# A nanobody against ribosomal protein eS24

Our target was eS24, a protein of the small ribosomal subunit, from Nanoarchaeota. The site spanned a face of beta strands, an adjoining loop and a helical region near the C-terminus.

Target sequence: MDIKILERRENKLLNREEVYAIADHRGEPTPKREDIKKKVAAMIGKSEDLIVVLKIISSYGLQRSKVILHVYNSKEDMMKVEPKYILKRNKIIQ

Starting nanobody: QVQLVETGGGLVQPGGSLRLSCTASGFSSDYYSMTWYRQAPGKQRELVAVIQLSTGYTNYTDSVRGRFTISRDNTKNMVYLQMNSLKPEDTAVYYCNVGYSDSWGQGTQVTVSS

A model of the two together, with the target as the first chain:
Amino acid sequence: MDIKILERRENKLLNREEVYAIADHRGEPTPKREDIKKKVAAMIGKSEDLIVVLKIISSYGLQRSKVILHVYNSKEDMMKVEPKYILKRNKIIQ
Amino acid sequence: QVQLVETGGGLVQPGGSLRLSCTASGFSSDYYSMTWYRQAPGKQRELVAVIQLSTGYTNYTDSVRGRFTISRDNTKNMVYLQMNSLKPEDTAVYYCNVGYSDSWGQGTQVTVSS
């Protein structure tokens, strides 16, 4: 799986960076949130626990997915803003 | 596809008030945020106010804090920007956005002048 970051947009009002990326997964199923989070963390030099995968939008027949991520400056900022079910989906809380 | 329609702009005198509305369609989840931006002629689009739709968290850029209030209608995917004590420097086209980089509406013009 190859990830290309298309845009990084700072949202100072939410104290996060909003990241828009393409995951190219030719010959593979749609990637899991954990795999995407791990790869993006390595690419941008941030801890995985500061990253939320918000949405994965797959294009049928193209083996590519659009990915929307949020990268926070701190866990406190993340917990203040992110809905609980997104935190659960990202395994940040139970 | 997400579609955004901004309404409520107009011409007002300094000190006046307007309420902008953002109607969003083409998505059905409340885990996104809604952000109001504005763009004056010859300037870059700037952040004004944000609301996280599910938690109700809000924030504002410093130049509008205390004068503008962002809110939502829980039943309609509709977000409002109540603008009070308007100043000439608030003159701009106002846009709303739901956190998808490719979804912008036409905007609504706000003009504050005597």

Residues are numbered sequentially along each chain, without an antibody numbering scheme. Nobody measured binding here: all structures and outcomes came from a prediction model.

At the start, the binder's CDR1 lay against target L54, K55, Y85 and I86. CDR2 reached from target L13 and L14 to K80, V81 and P83, while CDR3 touched target I68. We compared each variant with the current lead, the best design up to that point. Swaps always refer to the binder.

## The CDR loops across the site

Y100->P, in CDR3, was expected to hurt binding. Proline still rested on target I68 as the tyrosine had, and binder Q52 gained a hydrogen bond to the backbone of target V81. However, binder Y31 lost contact with target L54, so the stiffer loop may have shifted the fit elsewhere.

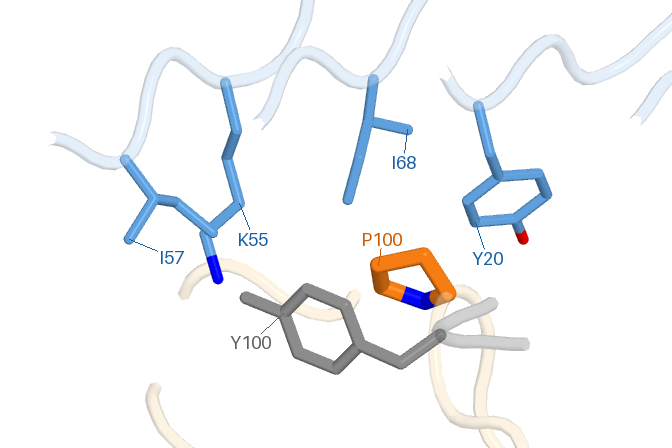
Y100->P near target Y20, K55 and I68, with the old side chain gray, the new one orange and target residues blue. The close-ups each come from a single predicted structure, whose polar contacts are dashed; the text follows the consensus of the predictions, so the two can differ.

Y31->L/S54->V/Y57->G was expected to hurt badly, and the model could not place it reliably. Binder Y31 had covered target L54, Y85 and I86 and hydrogen-bonded to K55. In CDR2, S54 had touched target P83, and Y57 had lain across target L14, K80 and V81. Removing both rings probably cost surface coverage, though no swap could be singled out.

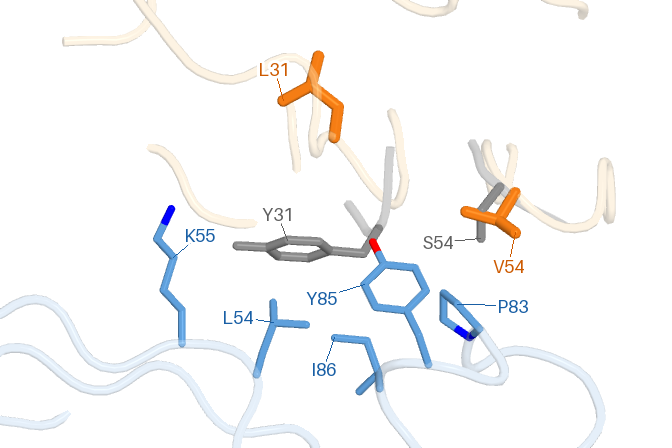
Y31->L/S54->V laid onto the earlier pose, near target L54, P83, Y85 and I86.

For D30->W/Q52->M/Y57->E, we again expected serious harm, with no trustworthy pose to inspect. The swaps replaced a hydrogen-bond partner of target Y85, a polar side chain against target V81 and P83, and the ring at binder position 57. Glutamate there would plausibly suit the greasy target L14 and V81 poorly.

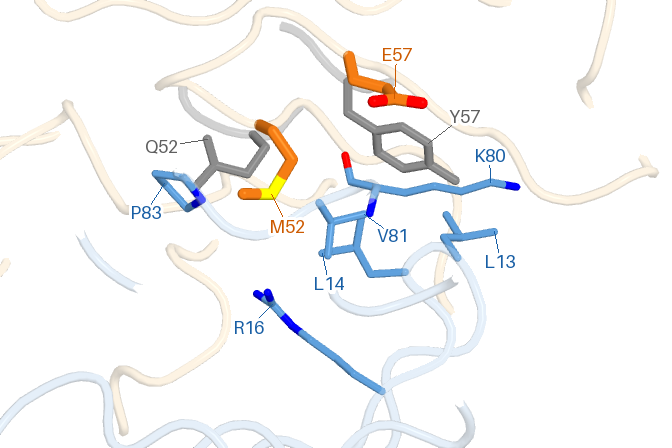
Q52->M/Y57->E near target L14, K80, V81 and P83.

D30->S/Y31->Q/G99->P was expected to help, and became the current lead. Serine gave up the hydrogen bond to target Y85, but the neighboring glutamine took it over and kept contact with target L54. Proline leaned on target E18, where glycine had made no lasting contact. Binder Y32 also reached target I68, while binder S33 and Q52 hydrogen-bonded to target E18 and R16, respectively. The credit belonged to the combination.

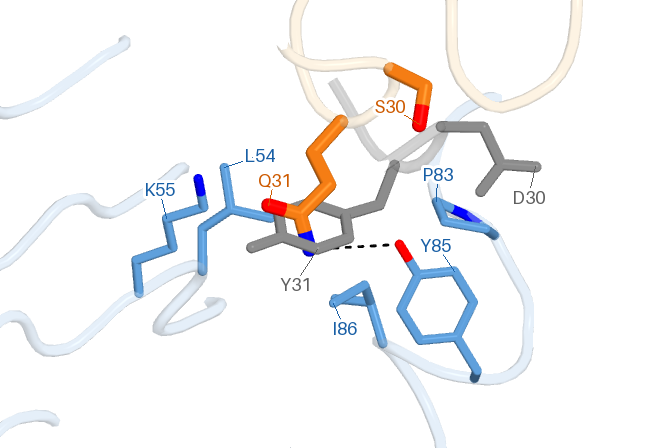
D30->S/Y31->Q near target L54, Y85 and I86.

## The strand face and its edges

Q31->Y/N97->Y/Y100->W was expected to hurt. The restored tyrosine only grazed target P83, giving up glutamine's contacts with target L54 and Y85. In CDR3, Y97 kept asparagine's hydrogen bond to target R9 and added one to Y20, while W100 left target I68 for L54 and K55. The lead's new contacts through binder Y32, S33 and Q52 disappeared, suggesting that the larger side chains had repositioned the nanobody.

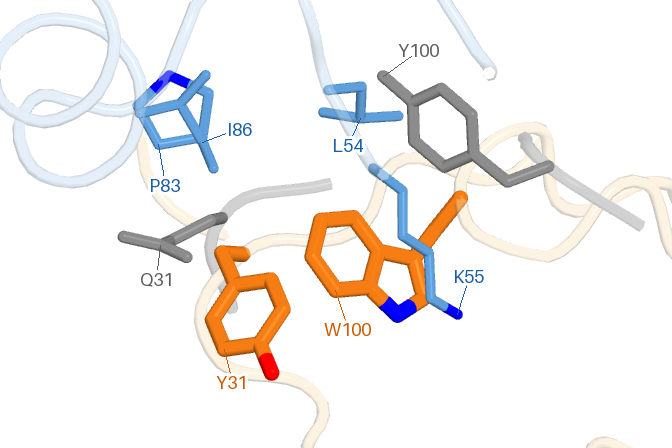
Q31->Y/Y100->W near target L54, K55 and P83, with the old binder laid onto the new pose.

Q52->D alone was expected to hurt a great deal. Glutamine had hydrogen-bonded to target R16 and rested on V81, whereas aspartate merely brushed V81. Nearby, binder S54 and T55 lost their contacts with target P83 and V81. An acid might look attractive beside arginine, but this one was probably too short, and its charge ill suited to the nonpolar neighbors.

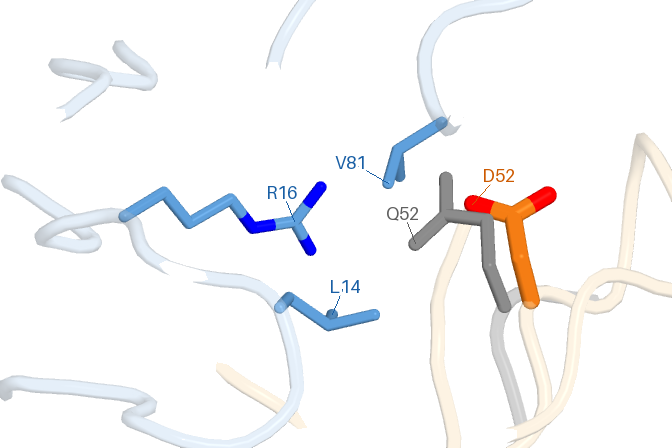
Q52->D near target L14, R16 and V81.

The expected harm from T35->Y/V50->T/Q52->W was also large, and its placement was uncertain. Besides replacing the glutamine, it put a bulky ring where binder T35 had hydrogen-bonded to target N11, and a hydroxyl where binder V50 had nestled against target L13 and L14. Any of these could have spoiled the fit.

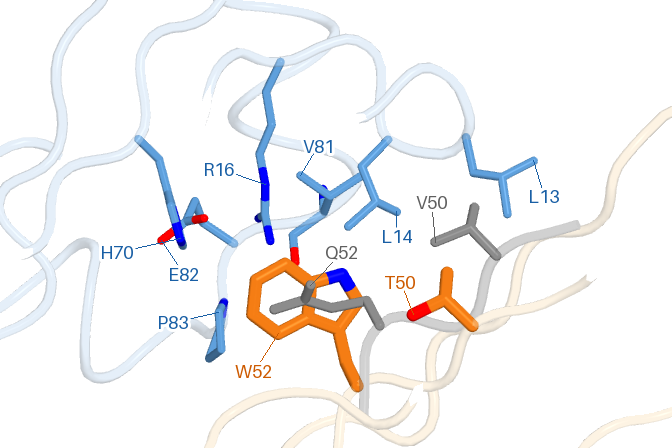
V50->T/Q52->W near target L13, L14, R16 and V81.

T35->R/N59->Y/D102->K was likewise expected to hurt severely, and gave no dependable pose. Lysine removed a like-charge pairing between binder D102 and target E7. But arginine brought positive charge toward target R9 and R16, and tyrosine replaced the amide that had hydrogen-bonded to the backbone of target L13.

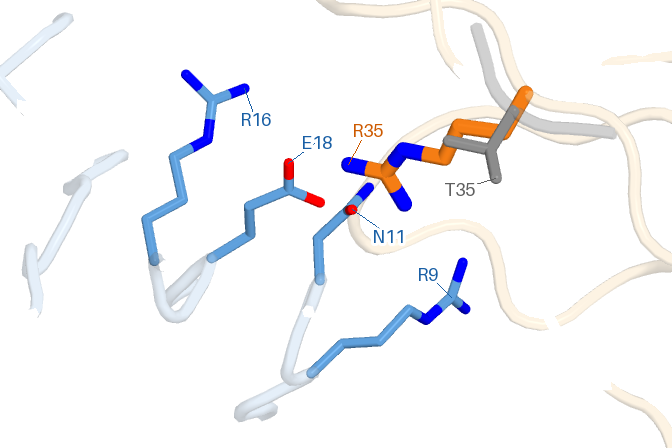
T35->R laid onto the earlier pose, near target R9, N11, R16 and E18.

## CDR2 between loop and helix

With Y57->M, we expected binding to be hurt sharply. Methionine retained target V81 but lost L14 and K80, and binder T55 lost its hydrogen bond to the backbone of target V81. A flexible nonpolar chain apparently could not cover the gap as tyrosine had.

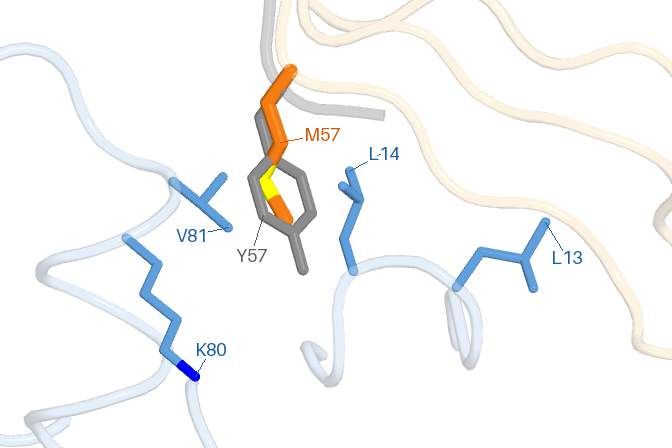
Y57->M near target L14, K80 and V81.

Y32->V/S33->H/Q52->F was expected to do major harm, leaving the pose unresolved. It shrank the ring that had touched target L54 and I68, and put rings in place of the polar partners of target E18 and R16. Crowding was one possible cause.

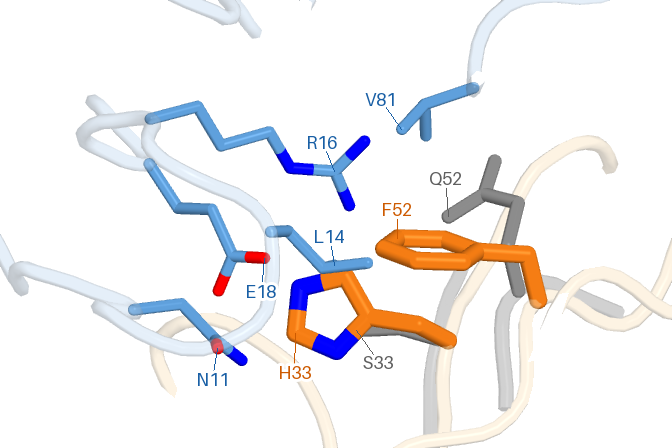
S33->H/Q52->F laid onto the earlier pose, near target R16, E18 and V81.

Q52->W on its own was expected to hurt heavily. With no credible pose, we could only infer that tryptophan was too bulky for glutamine's place between target R16 and V81. This swap was therefore enough to damage the design without the accompanying changes at binder positions 35 and 50.

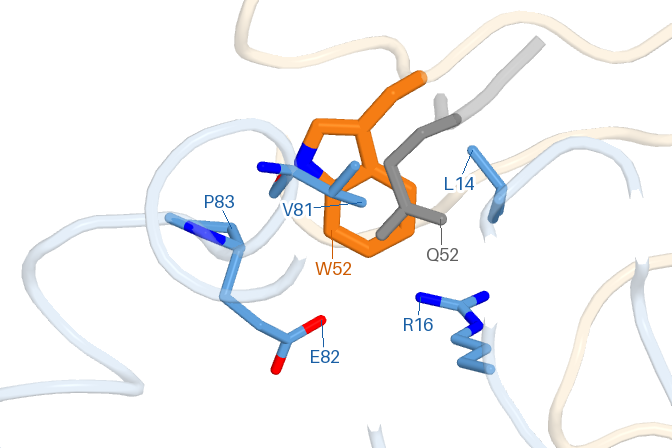
Q52->W near target R16, V81 and P83.

## CDR3 and the charged strands

N59->F/Y100->R/D102->A was expected to hurt greatly, and the model settled on no reliable arrangement. Alanine removed the acid near target E7, but phenylalanine could not supply asparagine's hydrogen bond to target L13, and arginine replaced the ring on target I68.

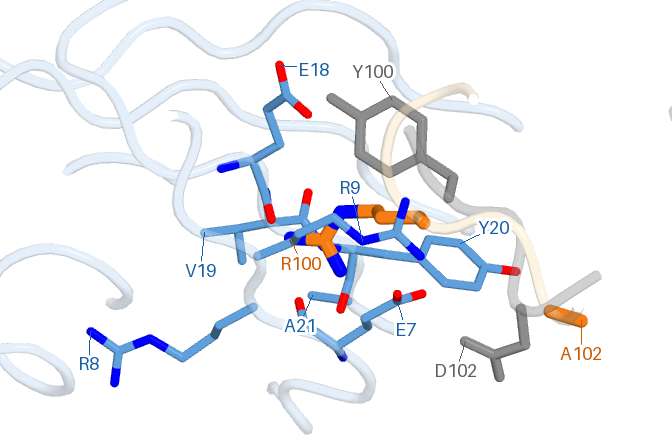
Y100->R/D102->A laid onto the earlier pose, near target E7, R9, E18 and Y20.

We expected S30->T/Y100->P/D102->N to help, and it took over as the current lead. Threonine lightly touched target Y85, where serine had no steady partner. Proline kept target I68 and added Y20, while asparagine skimmed target E7 and R9, presumably easing the repulsion from E7. Binder Q52 gained target P83 but lost its hydrogen bond to R16, and binder Y32 and S33 let go of target I68 and E18. Since Y100->P alone had been expected to hurt the starting design, its value seemed to depend on the surrounding sequence.

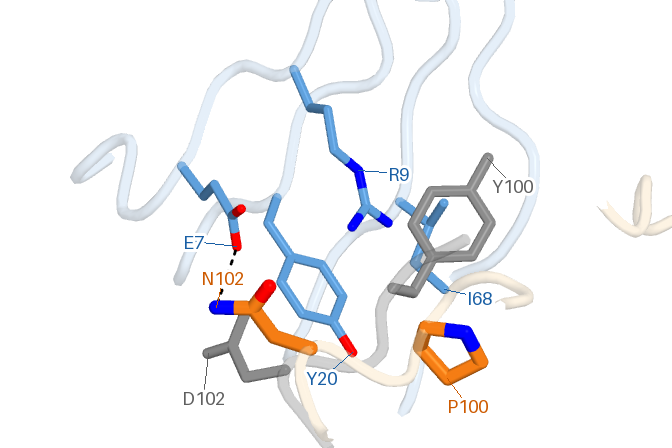
Y100->P/D102->N near target E7, R9, Y20 and I68, with the old binder laid onto the new pose.

## The helical region and the strands

Y57->I was expected to hurt substantially. Like methionine, isoleucine kept target V81 while losing L14 and K80. Binder Q52 gained hydrogen bonds to target R16 and the V81 backbone, but these did not compensate, and both it and binder S54 slipped off target P83.

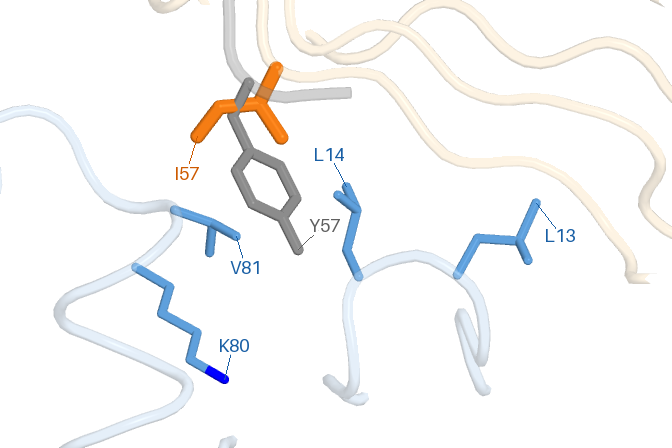
Y57->I near target L14, K80 and V81.

For Y32->W/T55->L/Y57->F, the expectation was severe harm. Binder W32 extended from target L54 to K55 and I68, and binder L55 from target P83 to V81 and E82. Phenylalanine held target L14 and V81 but missed K80, and binder S54 lost target P83. Tyrosine's hydroxyl may have mattered, but the swaps were not separated and the contacts explained little of so large a drop.

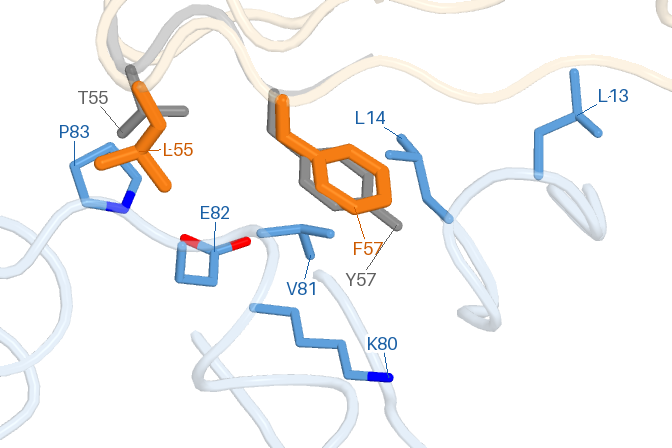
T55->L/Y57->F near target L14, K80, V81 and P83.

P99->G, restoring the original glycine, was expected to help and became the current lead. Proline had pressed on target E18, whereas glycine only grazed it and R9. Binder P100 now left target I68 and settled against E18 and V19, although binder S54 lost target P83. Glycine's flexibility probably let the adjacent proline sit better on the strand.

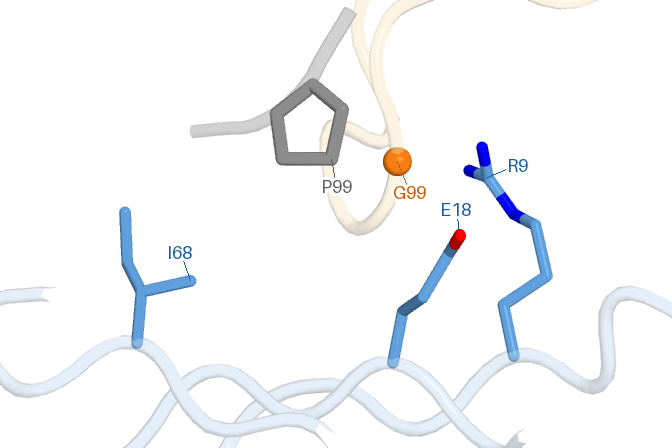
P99->G near target R9, E18 and I68.

Repeated on this lead, Y57->I was again expected to hurt badly. Contact with target L14 and K80 vanished, leaving V81. Binder S33 and Q52 gained hydrogen bonds, but binder T35 lost its bond to target N11 and Q52 left target P83. The altered CDR3 had not made the tyrosine dispensable.

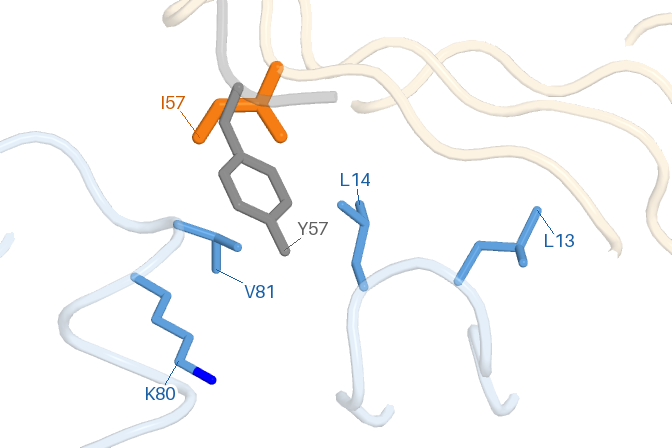
Y57->I near target L13, L14, K80 and V81.

## What the target wanted

The best design overall carried D30->T/Y31->Q/Y100->P/D102->N. It had a confidently predicted interface and was expected to bind far better than the starting nanobody.

Final sequence: QVQLVETGGGLVQPGGSLRLSCTASGFSSTQYSMTWYRQAPGKQRELVAVIQLSTGYTNYTDSVRGRFTISRDNTKNMVYLQMNSLKPEDTAVYYCNVGPSNSWGQGTQVTVSS

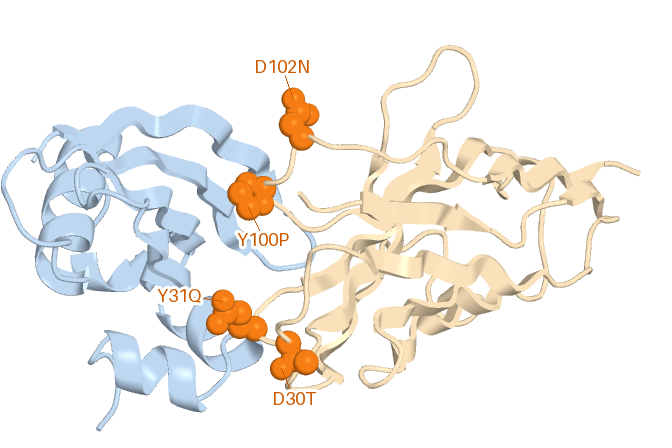
The final complex, with the target pale blue, the binder pale orange and side chains that differ from the start as orange spheres.

The predictions most clearly favored keeping two CDR2 residues: tyrosine at binder position 57, bridging target L14, K80 and V81, and the neutral, medium-sized glutamine at 52, beside target P83. Around the target's N11 to L14 stretch, the favored designs kept nonpolar binder L47 and V50 for packing, and small polar T35 and N59 for hydrogen bonds, though none was tested alone.

On the strands, the predictions favored flexible binder G99 followed by P100 against target E18, V19 and Y20, with neutral N102 near target E7. Binder N97, the S101 backbone and W104 gathered around target R9, while binder Q31 and Y32 covered target L54. The predictions argued against aliphatic replacements at binder position 57, an acid or bulky ring at 52, and trading the packing across loop and helix for extra hydrogen bonds.